# Reshaping a nanobody against acetyl-CoA acetyltransferase

The target was acetyl-CoA acetyltransferase from Actinomycetes.

Target sequence: MPQITFTMATACETVDSVYATLSSGTQTMIAKGVRAEALGETSTVHAVLAKLKPLFLSTGNTFADTASKVSDPDMKAALNKLAEAARKEATFSSFAQFRSLESMTAAPEAVLKQKCSQAGSPLQNIE

Starting nanobody, numbered sequentially along the chain: QVQLQESGGGLVQAGGSLRLTCALSERISSLIAMGWFRQPPGKEREFVASLYVFDGSTHYTDSVKGRFTISRDNAENTLYLQMNSLKTEDTAVYYCAAERLLKGLGLRLEDYWGQGTQVTVSS

Predicted starting complex, target first:
């Protein structure tokens, strides 16, 4: 038997905590980076991305770890796709590259929203 | 979804002043940037001014520098464009715009636009 250590509710609380950290930890830096890119300030873009990379890697690791601990196959698949997306974000050298990730994240995030709502633990920090 | 409503447009003589107001349905602190664009008759929409929320920094297209001032009132949830020393070439429909970062893993930037307000500068 696989080692299943999370209920759906626990997985949802863990995931929501990650989204809360992303929201509170990145918005100003992303705004600064987006402005710098629009102004052609390449060294500032790279400095901002370097500061964001550890957060994206930590996010990817937490989503993958959570996926290994849930039994629901749709939730597991969605979390693994999001882990892959977060790790890919950590490799970017421009903010323009982030627009290409919407196709990777929209569907798995919809799965998370649905599963967590159905489990009575709706995500509070995702749109 | 952010809703934007412009007001304050009208007919004004060259050399005059006008203040545009944009009421936002979301708090300004939830946005990363706000701005004004304009569409002159028969031309494409063009950038006028922007303001970044995190530090209040502002940027202007060259043709309006020194004459136009973008500003905000966080308590009233409004964005302004003070337009001084108006010229006939400033005649356009002026649009308020805002950019928000959606919560979630993807860095999804969404742009929101108002309906526009007509500014007509007569000679």
């Amino acid at each position: 038997m696989p080692q299943i250590t999370f209920t759906m509710a626990t997985a949802c609380e863990t995931v929501d905590s990650v989204y809360a950290t992303l929201s509170s930890g990145t918005q100003t830096m992303i705004a600064k980076g987006v402005r710098a890119e629009a102004l052609g300030e390449t060294s500032t873009v790279h400095a901002v991305l370097a500061k964001l990379k550890p957060l994206f890697l930590s996010t990817g690791n937490t989503f993958a770890d959570t996926a290994s601990k849930v039994s629901d196959p749709d939730m597991k698949a969605a979390l693994n796709k999001l882990a892959e997306a977060a790790r890919k974000e950590a490799t970017f050298s421009s903010f323009a590259q982030f627009r290409s990730l919407e196709s990777m994240t929209a569907a798995p995030e919809a799965v998370l929203k649905q599963k967590c709502s159905q489990a009575g633990s709706p995500l509070q920090n995702i749109e | 979804q952010v809703q934007l409503q412009e007001s304050g447009g009208g007919l004004v003589q060259a050399g005059g002043s006008l203040r545009l107001t944009c009421a936002l349905s979301e708090r300004i602190s939830s946005l990363i940037a706000m701005g004004w664009f304009r569409q002159p008759p028969g031309k494409e929409r063009e950038f006028v001014a922007s303001l970044y929320v995190f530090d209040g920094s502002t940027h202007y297209t060259d043709s309006v520098k020194g004459r136009f001032t973008i500003s905000r009132d966080n308590a009233e949830n409004t964005l302004y464009l003070q337009m001084n020393s108006l010229k006939t070439e400033d005649t356009a429909v002026y649009y308020c715009a805002a950019e928000r970062l959606l919560k979630g893993l993807g860095l999804r930037l969404e742009d929101y636009w108002g309906q526009g307000t007509q500014v007509t500068v007569s000679s």

Every structure and binding outcome described here was computed rather than measured.

## Trial 1: Positions 55 and 104

The binder took two swaps, aspartate 55 to glutamate and glycine 104 to isoleucine. Asp55, in CDR2, had formed a salt bridge with target Arg35, while Gly104, in CDR3, had only grazed the surface. Binding under these swaps was predicted to be severely impaired, so the starting design remained the incumbent. Glu55 kept the bridge and Ile104 met target Leu22 and Ile30, but binder Phe54 left target Lys32 and Arg35. Bulk at 104 may have displaced the binder, though neither swap was tested alone.

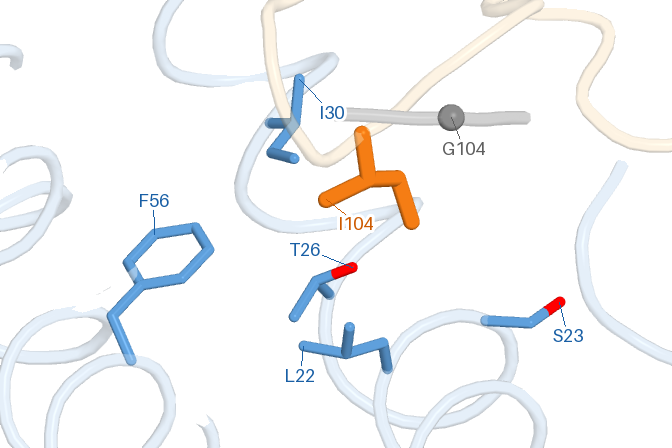
Glycine 104 to isoleucine, with the old binder overlaid on the new pose: old residue gray, new side chain orange, and target residues, including Leu22 and Ile30, blue. Throughout, dashed lines are the polar contacts of just the one model drawn; a bond that most other predictions lack is treated as absent in the text.

## Trial 2: Positions 52 and 102

Next came tyrosine 52 to aspartate and leucine 102 to tyrosine, at positions resting against target Arg35 and Glu127, respectively. In this binder, the pair reduced predicted binding and was dropped. Asp52 gained a salt bridge to Arg35 and Tyr102 stayed against Glu127, but binder Phe54 lost much of its packing, which perhaps outweighed the new charge pair.

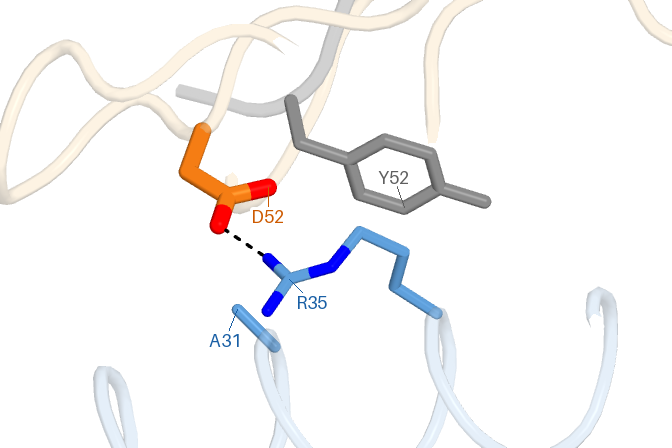
Tyrosine 52 to aspartate, beside target Ala31 and Arg35.

## Trial 3: Position 52

A single swap, tyrosine 52 to asparagine, removed the ring lying against target Arg35. With it in place, modelled binding was weaker than for the incumbent, and tyrosine stayed. Asn52 hardly reached the target, and binder Phe54 slipped off target Lys32. Short polar residues apparently could not replace a broad aromatic face against arginine.

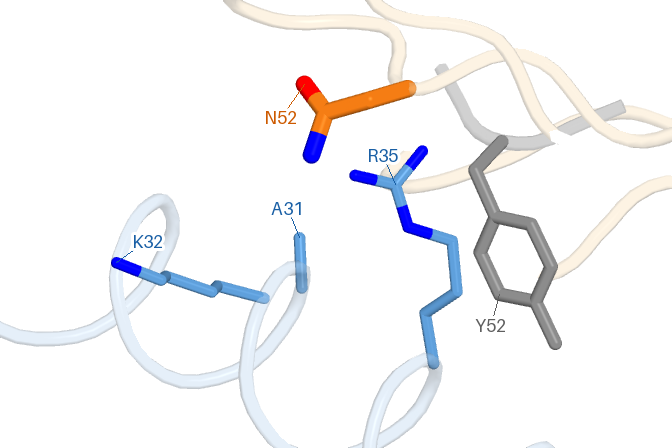
Tyrosine 52 to asparagine, with target Ala31, Lys32 and Arg35.

## Trial 4: Position 105

The swap was leucine 105 to tryptophan. The leucine had nestled among target Leu82, Ala85, Ala86 and Thr105, its backbone hydrogen bonded to Glu109. Predicted binding under this swap was essentially preserved, and the incumbent stood. The indole also reached target Tyr19, Thr59 and Phe63, but the backbone bond disappeared, so gains and losses may have cancelled.

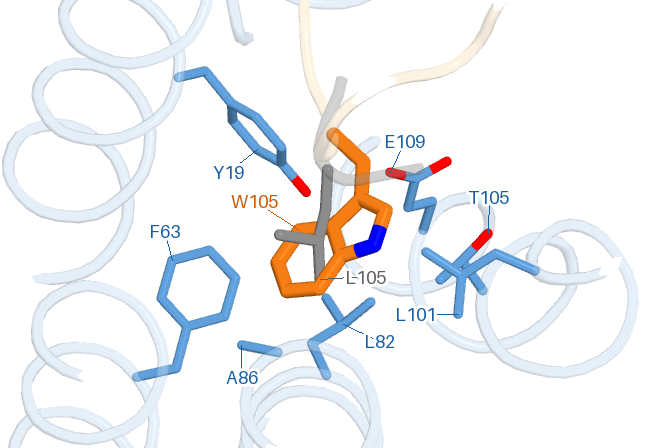
Leucine 105 to tryptophan, among target Tyr19, Phe63, Leu82 and Glu109.

## Trial 5: Positions 52, 54, 105 and 107

This trial combined tyrosine 52 to glutamine, phenylalanine 54 to glutamate, leucine 105 to tyrosine and leucine 107 to phenylalanine. The old aromatics had covered the target's Arg35 helix, and the leucines its Leu82 patch and Phe98. In this binder, the combination sharply reduced predicted binding and was discarded. No reliable placement emerged, so contacts could not explain the loss.

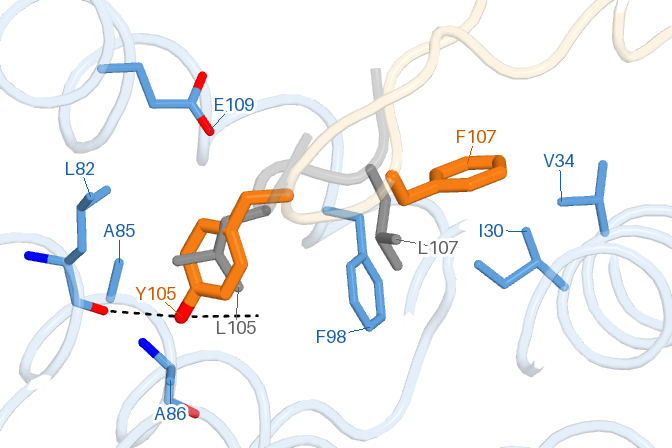
Leucine 105 to tyrosine and leucine 107 to phenylalanine, with target Leu82, Ala86 and Phe98.

## Trial 6: Positions 32, 52, 104 and 109

The swaps were isoleucine 32 to tyrosine, tyrosine 52 to phenylalanine, glycine 104 to proline and leucine 109 to isoleucine. Gly104 had made little contact, while the others had touched target Ala31, Arg35 and Val34, respectively. With these in place, computed binding was far weaker than for the incumbent, which stayed. The complex was too uncertain to interpret, although proline could have restricted a turn that needed glycine's flexibility.

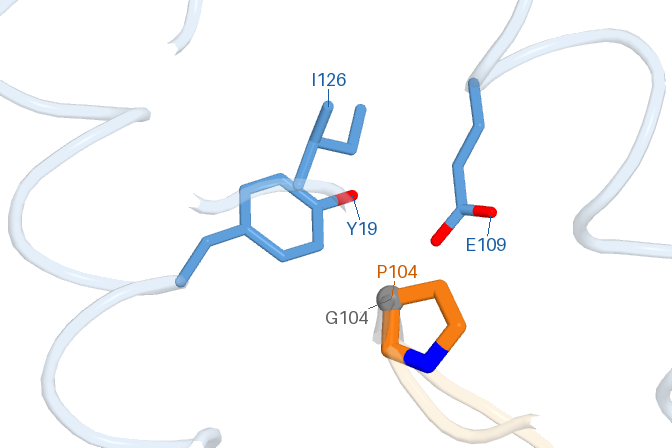
Glycine 104 to proline, with target Tyr19, Glu109 and Ile126.

## Trial 7: Position 107

Changing leucine 107 to glycine removed a side chain that had leaned on target Phe98. Binding under this swap was predicted to improve, making this design the incumbent. Gly107 itself touched little, but binder Ile32 reached target Val34, while binder Glu99 and Leu109 engaged target Arg99 through a salt bridge and packing, respectively. The leucine may have kept its neighbours from settling.

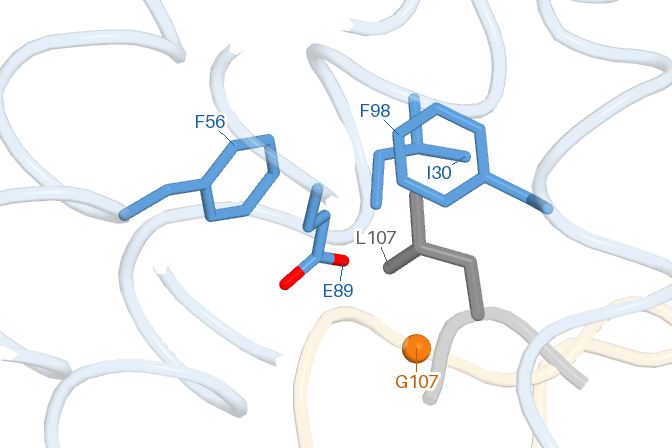
Leucine 107 to glycine, near target Ile30, Phe56, Glu89 and Phe98.

## Trial 8: Position 109

Swapping leucine 109 to phenylalanine enlarged a binder residue lying against target Val34 and Arg99. In this binder, it did not appreciably alter predicted binding and was not kept. The ring added target Ile30 and Phe98, but binder Ile32 lost target Val34, suggesting an even trade.

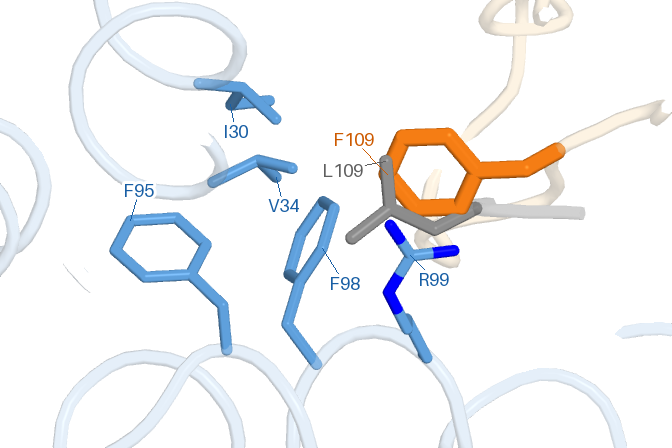
Leucine 109 to phenylalanine, among target Ile30, Val34, Phe98 and Arg99.

## Trial 9: Position 101

The swap of leucine 101 to alanine shortened a binder side chain touching target Gln27 and Ile30. With alanine in place, expected binding was weaker than for the incumbent, so leucine stayed. Ala101 offered only a backbone hydrogen bond to Gln27, probably too little to repay the lost hydrophobic packing.

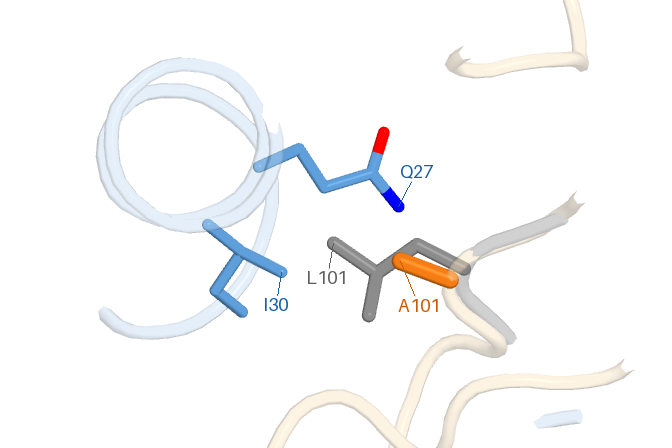
Leucine 101 to alanine, beside target Gln27 and Ile30.

## Trial 10: Positions 101 and 105

Here leucine 101 to phenylalanine accompanied leucine 105 to tyrosine. The first leucine had touched target Gln27 and Ile30, the second the patch around Phe63 and Leu82. Modelled binding under the pair was impaired, and both were dropped. Phe101 kept the same partners, whereas Tyr105 reached target Tyr19 and Thr59, abandoning Leu82 and the backbone bond to Glu109. That relocation was a plausible, unisolated cause.

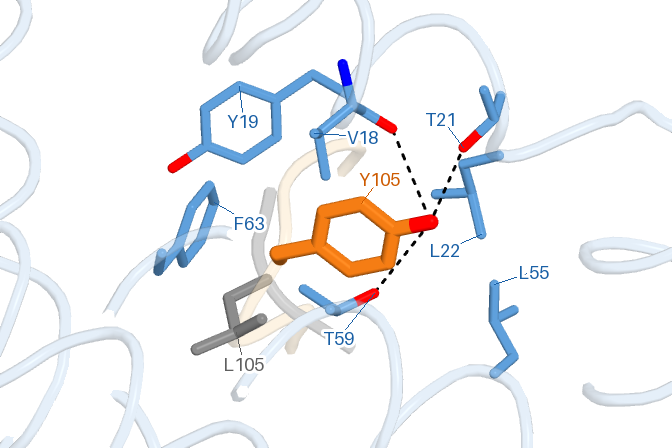
Leucine 105 to tyrosine, with target Tyr19, Thr59 and Phe63.

## Trial 11: Positions 105 and 107

This trial paired leucine 105 to glutamine with glycine 107 to valine. Leu105 had occupied the target's Leu82 patch, while Gly107 had skimmed target Glu89 and Phe98. In this binder, the pair greatly boosted predicted binding and entered the incumbent. Gln105 hydrogen bonded to the Leu82 backbone, and Val107 fitted against target Ile30, Phe95 and Phe98. Compact valine may have filled a hollow that suited leucine poorly, while glutamine added a directional anchor, but their contributions were not separated.

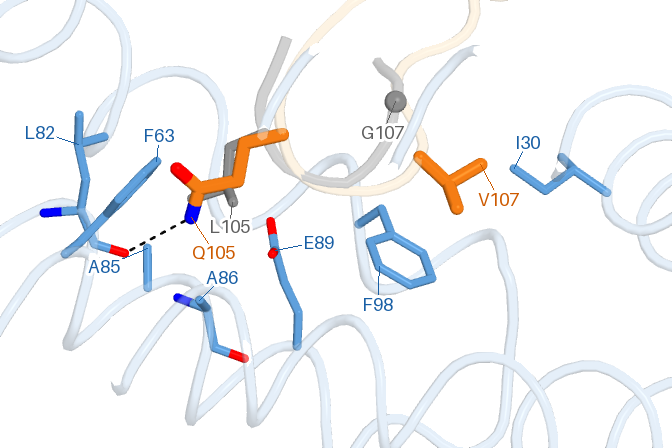
Leucine 105 to glutamine and glycine 107 to valine, with target Ile30, Leu82 and Phe98.

## Trial 12: Positions 31, 103, 106 and 107

The swaps were leucine 31 to isoleucine, lysine 103 to phenylalanine, glycine 106 to asparagine and valine 107 to alanine. Lys103 had held the target's tail at Asn125 and Glu127, Val107 had filled the hollow, and the others had touched little. With these in place, predicted binding was far weaker than for the incumbent, and none was kept. Phe103 lay against the target's Gln27 helix, and Asn106 bonded to target Glu89. Ala107 lost target Ile30 and Phe95, and binder Gln105 lost its anchor, which together may explain the decline.

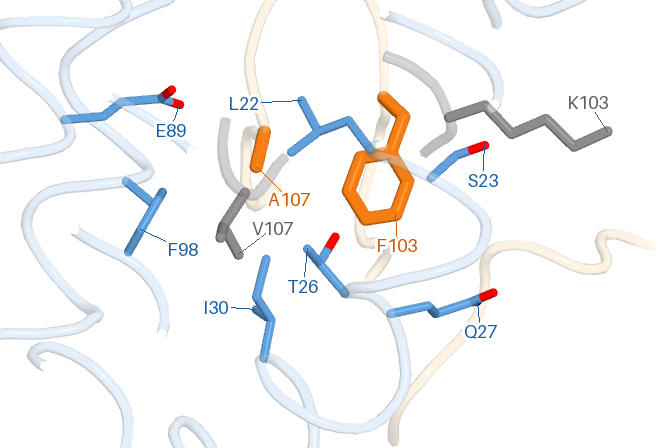
Lysine 103 to phenylalanine and valine 107 to alanine, with target Gln27, Ile30, Glu89 and Phe98.

## Trial 13: Positions 102 and 103

Leucine 102 to valine and lysine 103 to serine shortened two binder residues lying along target Glu127. Computed binding under these swaps was roughly preserved, leaving the incumbent unchanged. Both still touched Glu127, and Ser103 kept the backbone hydrogen bonds while adding a side-chain bond. This grip seemed to depend more on the main chain than on lysine's charge.

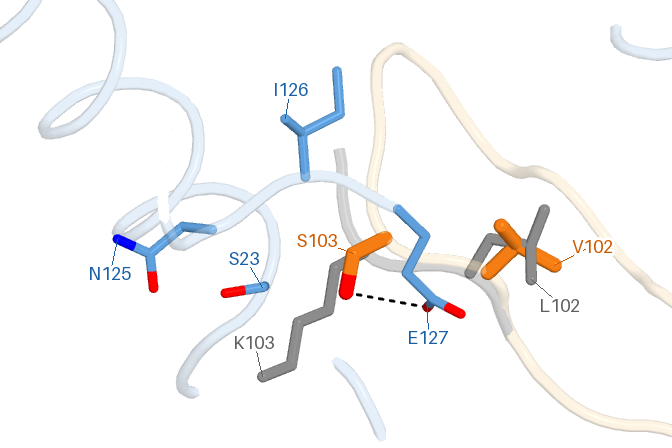
Lysine 103 to serine and leucine 102 to valine, beside target Asn125, Ile126 and Glu127.

## Trial 14: Positions 32, 54, 104 and 106

Isoleucine 32 to valine and phenylalanine 54 to valine came with glycine 104 to aspartate and glycine 106 to isoleucine. The first two had rested on the target helix around Ala31, and the glycines had made only glancing contact. In this binder, the set greatly reduced predicted binding and was rejected. The binder shifted, and although Ile106 found target Ala85, Ala86 and Glu89, Val54 scarcely reached its helix and Asp104 sat near target Glu109. Lost aromatic packing and charge repulsion probably both contributed.

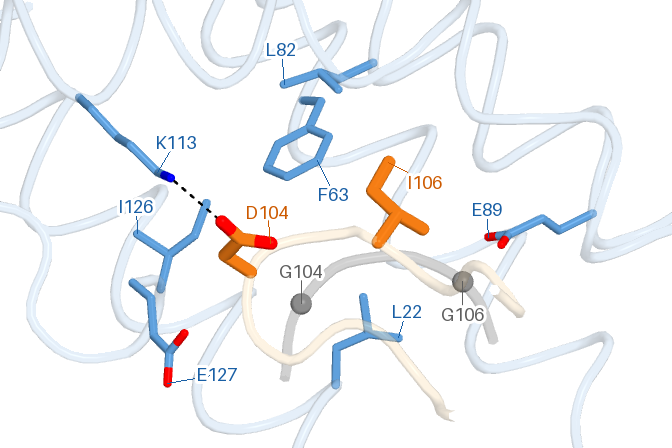
Glycine 106 to isoleucine and glycine 104 to aspartate, with target Leu82, Glu89 and Ile126.

## Trial 15: Positions 31, 99, 105 and 107

Leucine 31 to asparagine and glutamate 99 to leucine, at positions with little contact, joined glutamine 105 to leucine and valine 107 to glycine, at positions holding target Leu82 and the Phe98 hollow. With these in place, modelled binding was weaker than for the incumbent, which was retained. Asn31 and Leu99 touched little, and Leu105 recovered its earlier packing. Losing the glutamine anchor and valine contacts together was the likeliest explanation.

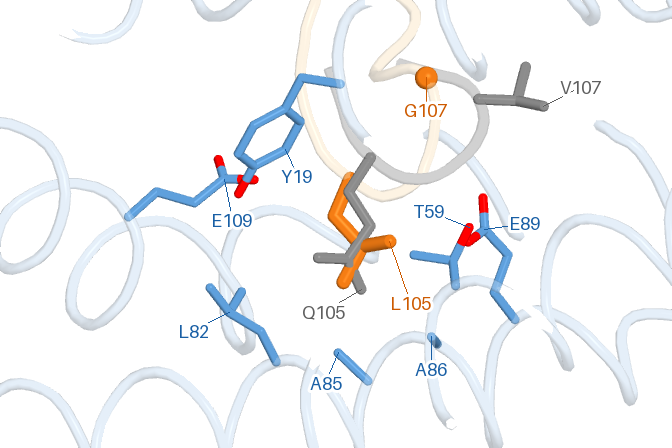
Glutamine 105 to leucine and valine 107 to glycine, with target Leu82, Glu89 and Glu109.

## Trial 16: Positions 29, 31, 99 and 109

The swaps were serine 29 to aspartate, leucine 31 to isoleucine, glutamate 99 to leucine and leucine 109 to phenylalanine. Only Leu109 had made firm contact, with target Val34. Binding under this set was predicted to improve, and it became the incumbent. Asp29 made a backbone hydrogen bond to target Gln27, and Phe109 spanned target Val34, Phe95 and Arg99, while Ile31 and Leu99 stayed peripheral. Phenylalanine alone had been neutral in trial 8, so the gain may have depended on its companions or the altered CDR3.

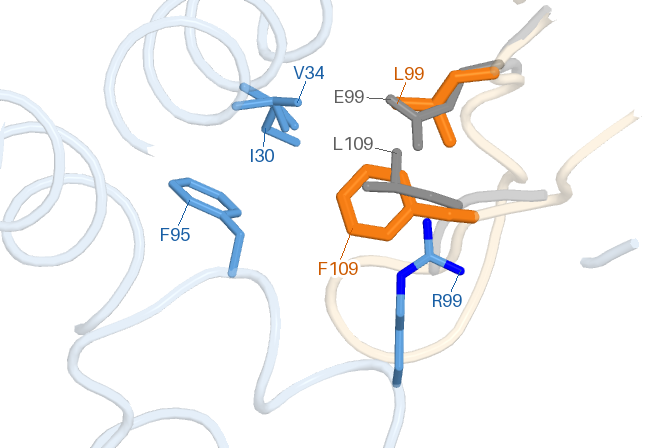
Leucine 109 to phenylalanine and glutamate 99 to leucine, with target Val34, Phe95 and Arg99.

## What the target wanted

The design from trial 16 was the best overall, with a confidently modelled interface and far better predicted binding than the start. It carried Asp29, Ile31, Leu99, Gln105, Val107 and Phe109.

Final sequence: QVQLQESGGGLVQAGGSLRLTCALSERIDSIIAMGWFRQPPGKEREFVASLYVFDGSTHYTDSVKGRFTISRDNAENTLYLQMNSLKTEDTAVYYCAALRLLKGQGVRFEDYWGQGTQVTVSS

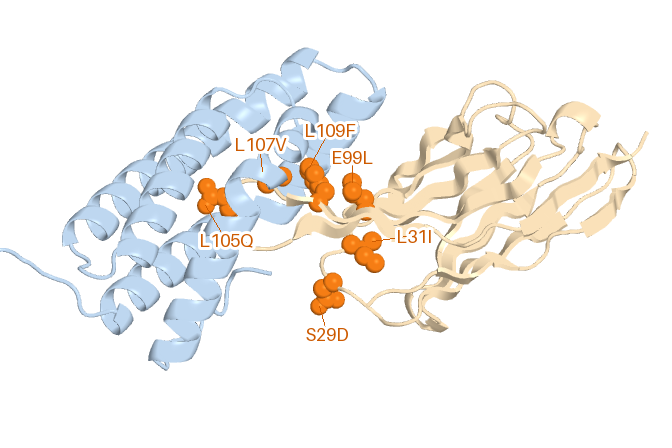
The final complex, with the target pale blue, the binder pale orange and side chains that differ from the start as orange spheres.

In CDR2, the predictions favored aromatics at 52 and 54 and an acid at 55, all gathered around target Arg35. In CDR3, they favored leucine at 101 against target Gln27 and Ile30, and backbone bonding from 103 to target Glu127, where smaller side chains at 102 and 103 were tolerated. The largest gain paired glutamine at 105, bonded to the target's Leu82 backbone, with compact valine at 107 against target Ile30, Phe95 and Phe98. Binder position 109 accepted leucine or phenylalanine.

The predictions disfavored short polar residues at 52, alanine at 101 and leucine at 107. Every design that replaced binder Phe54, Gly104 or Gly106 also fared far worse, although always alongside other swaps, so keeping those three was the cautious reading.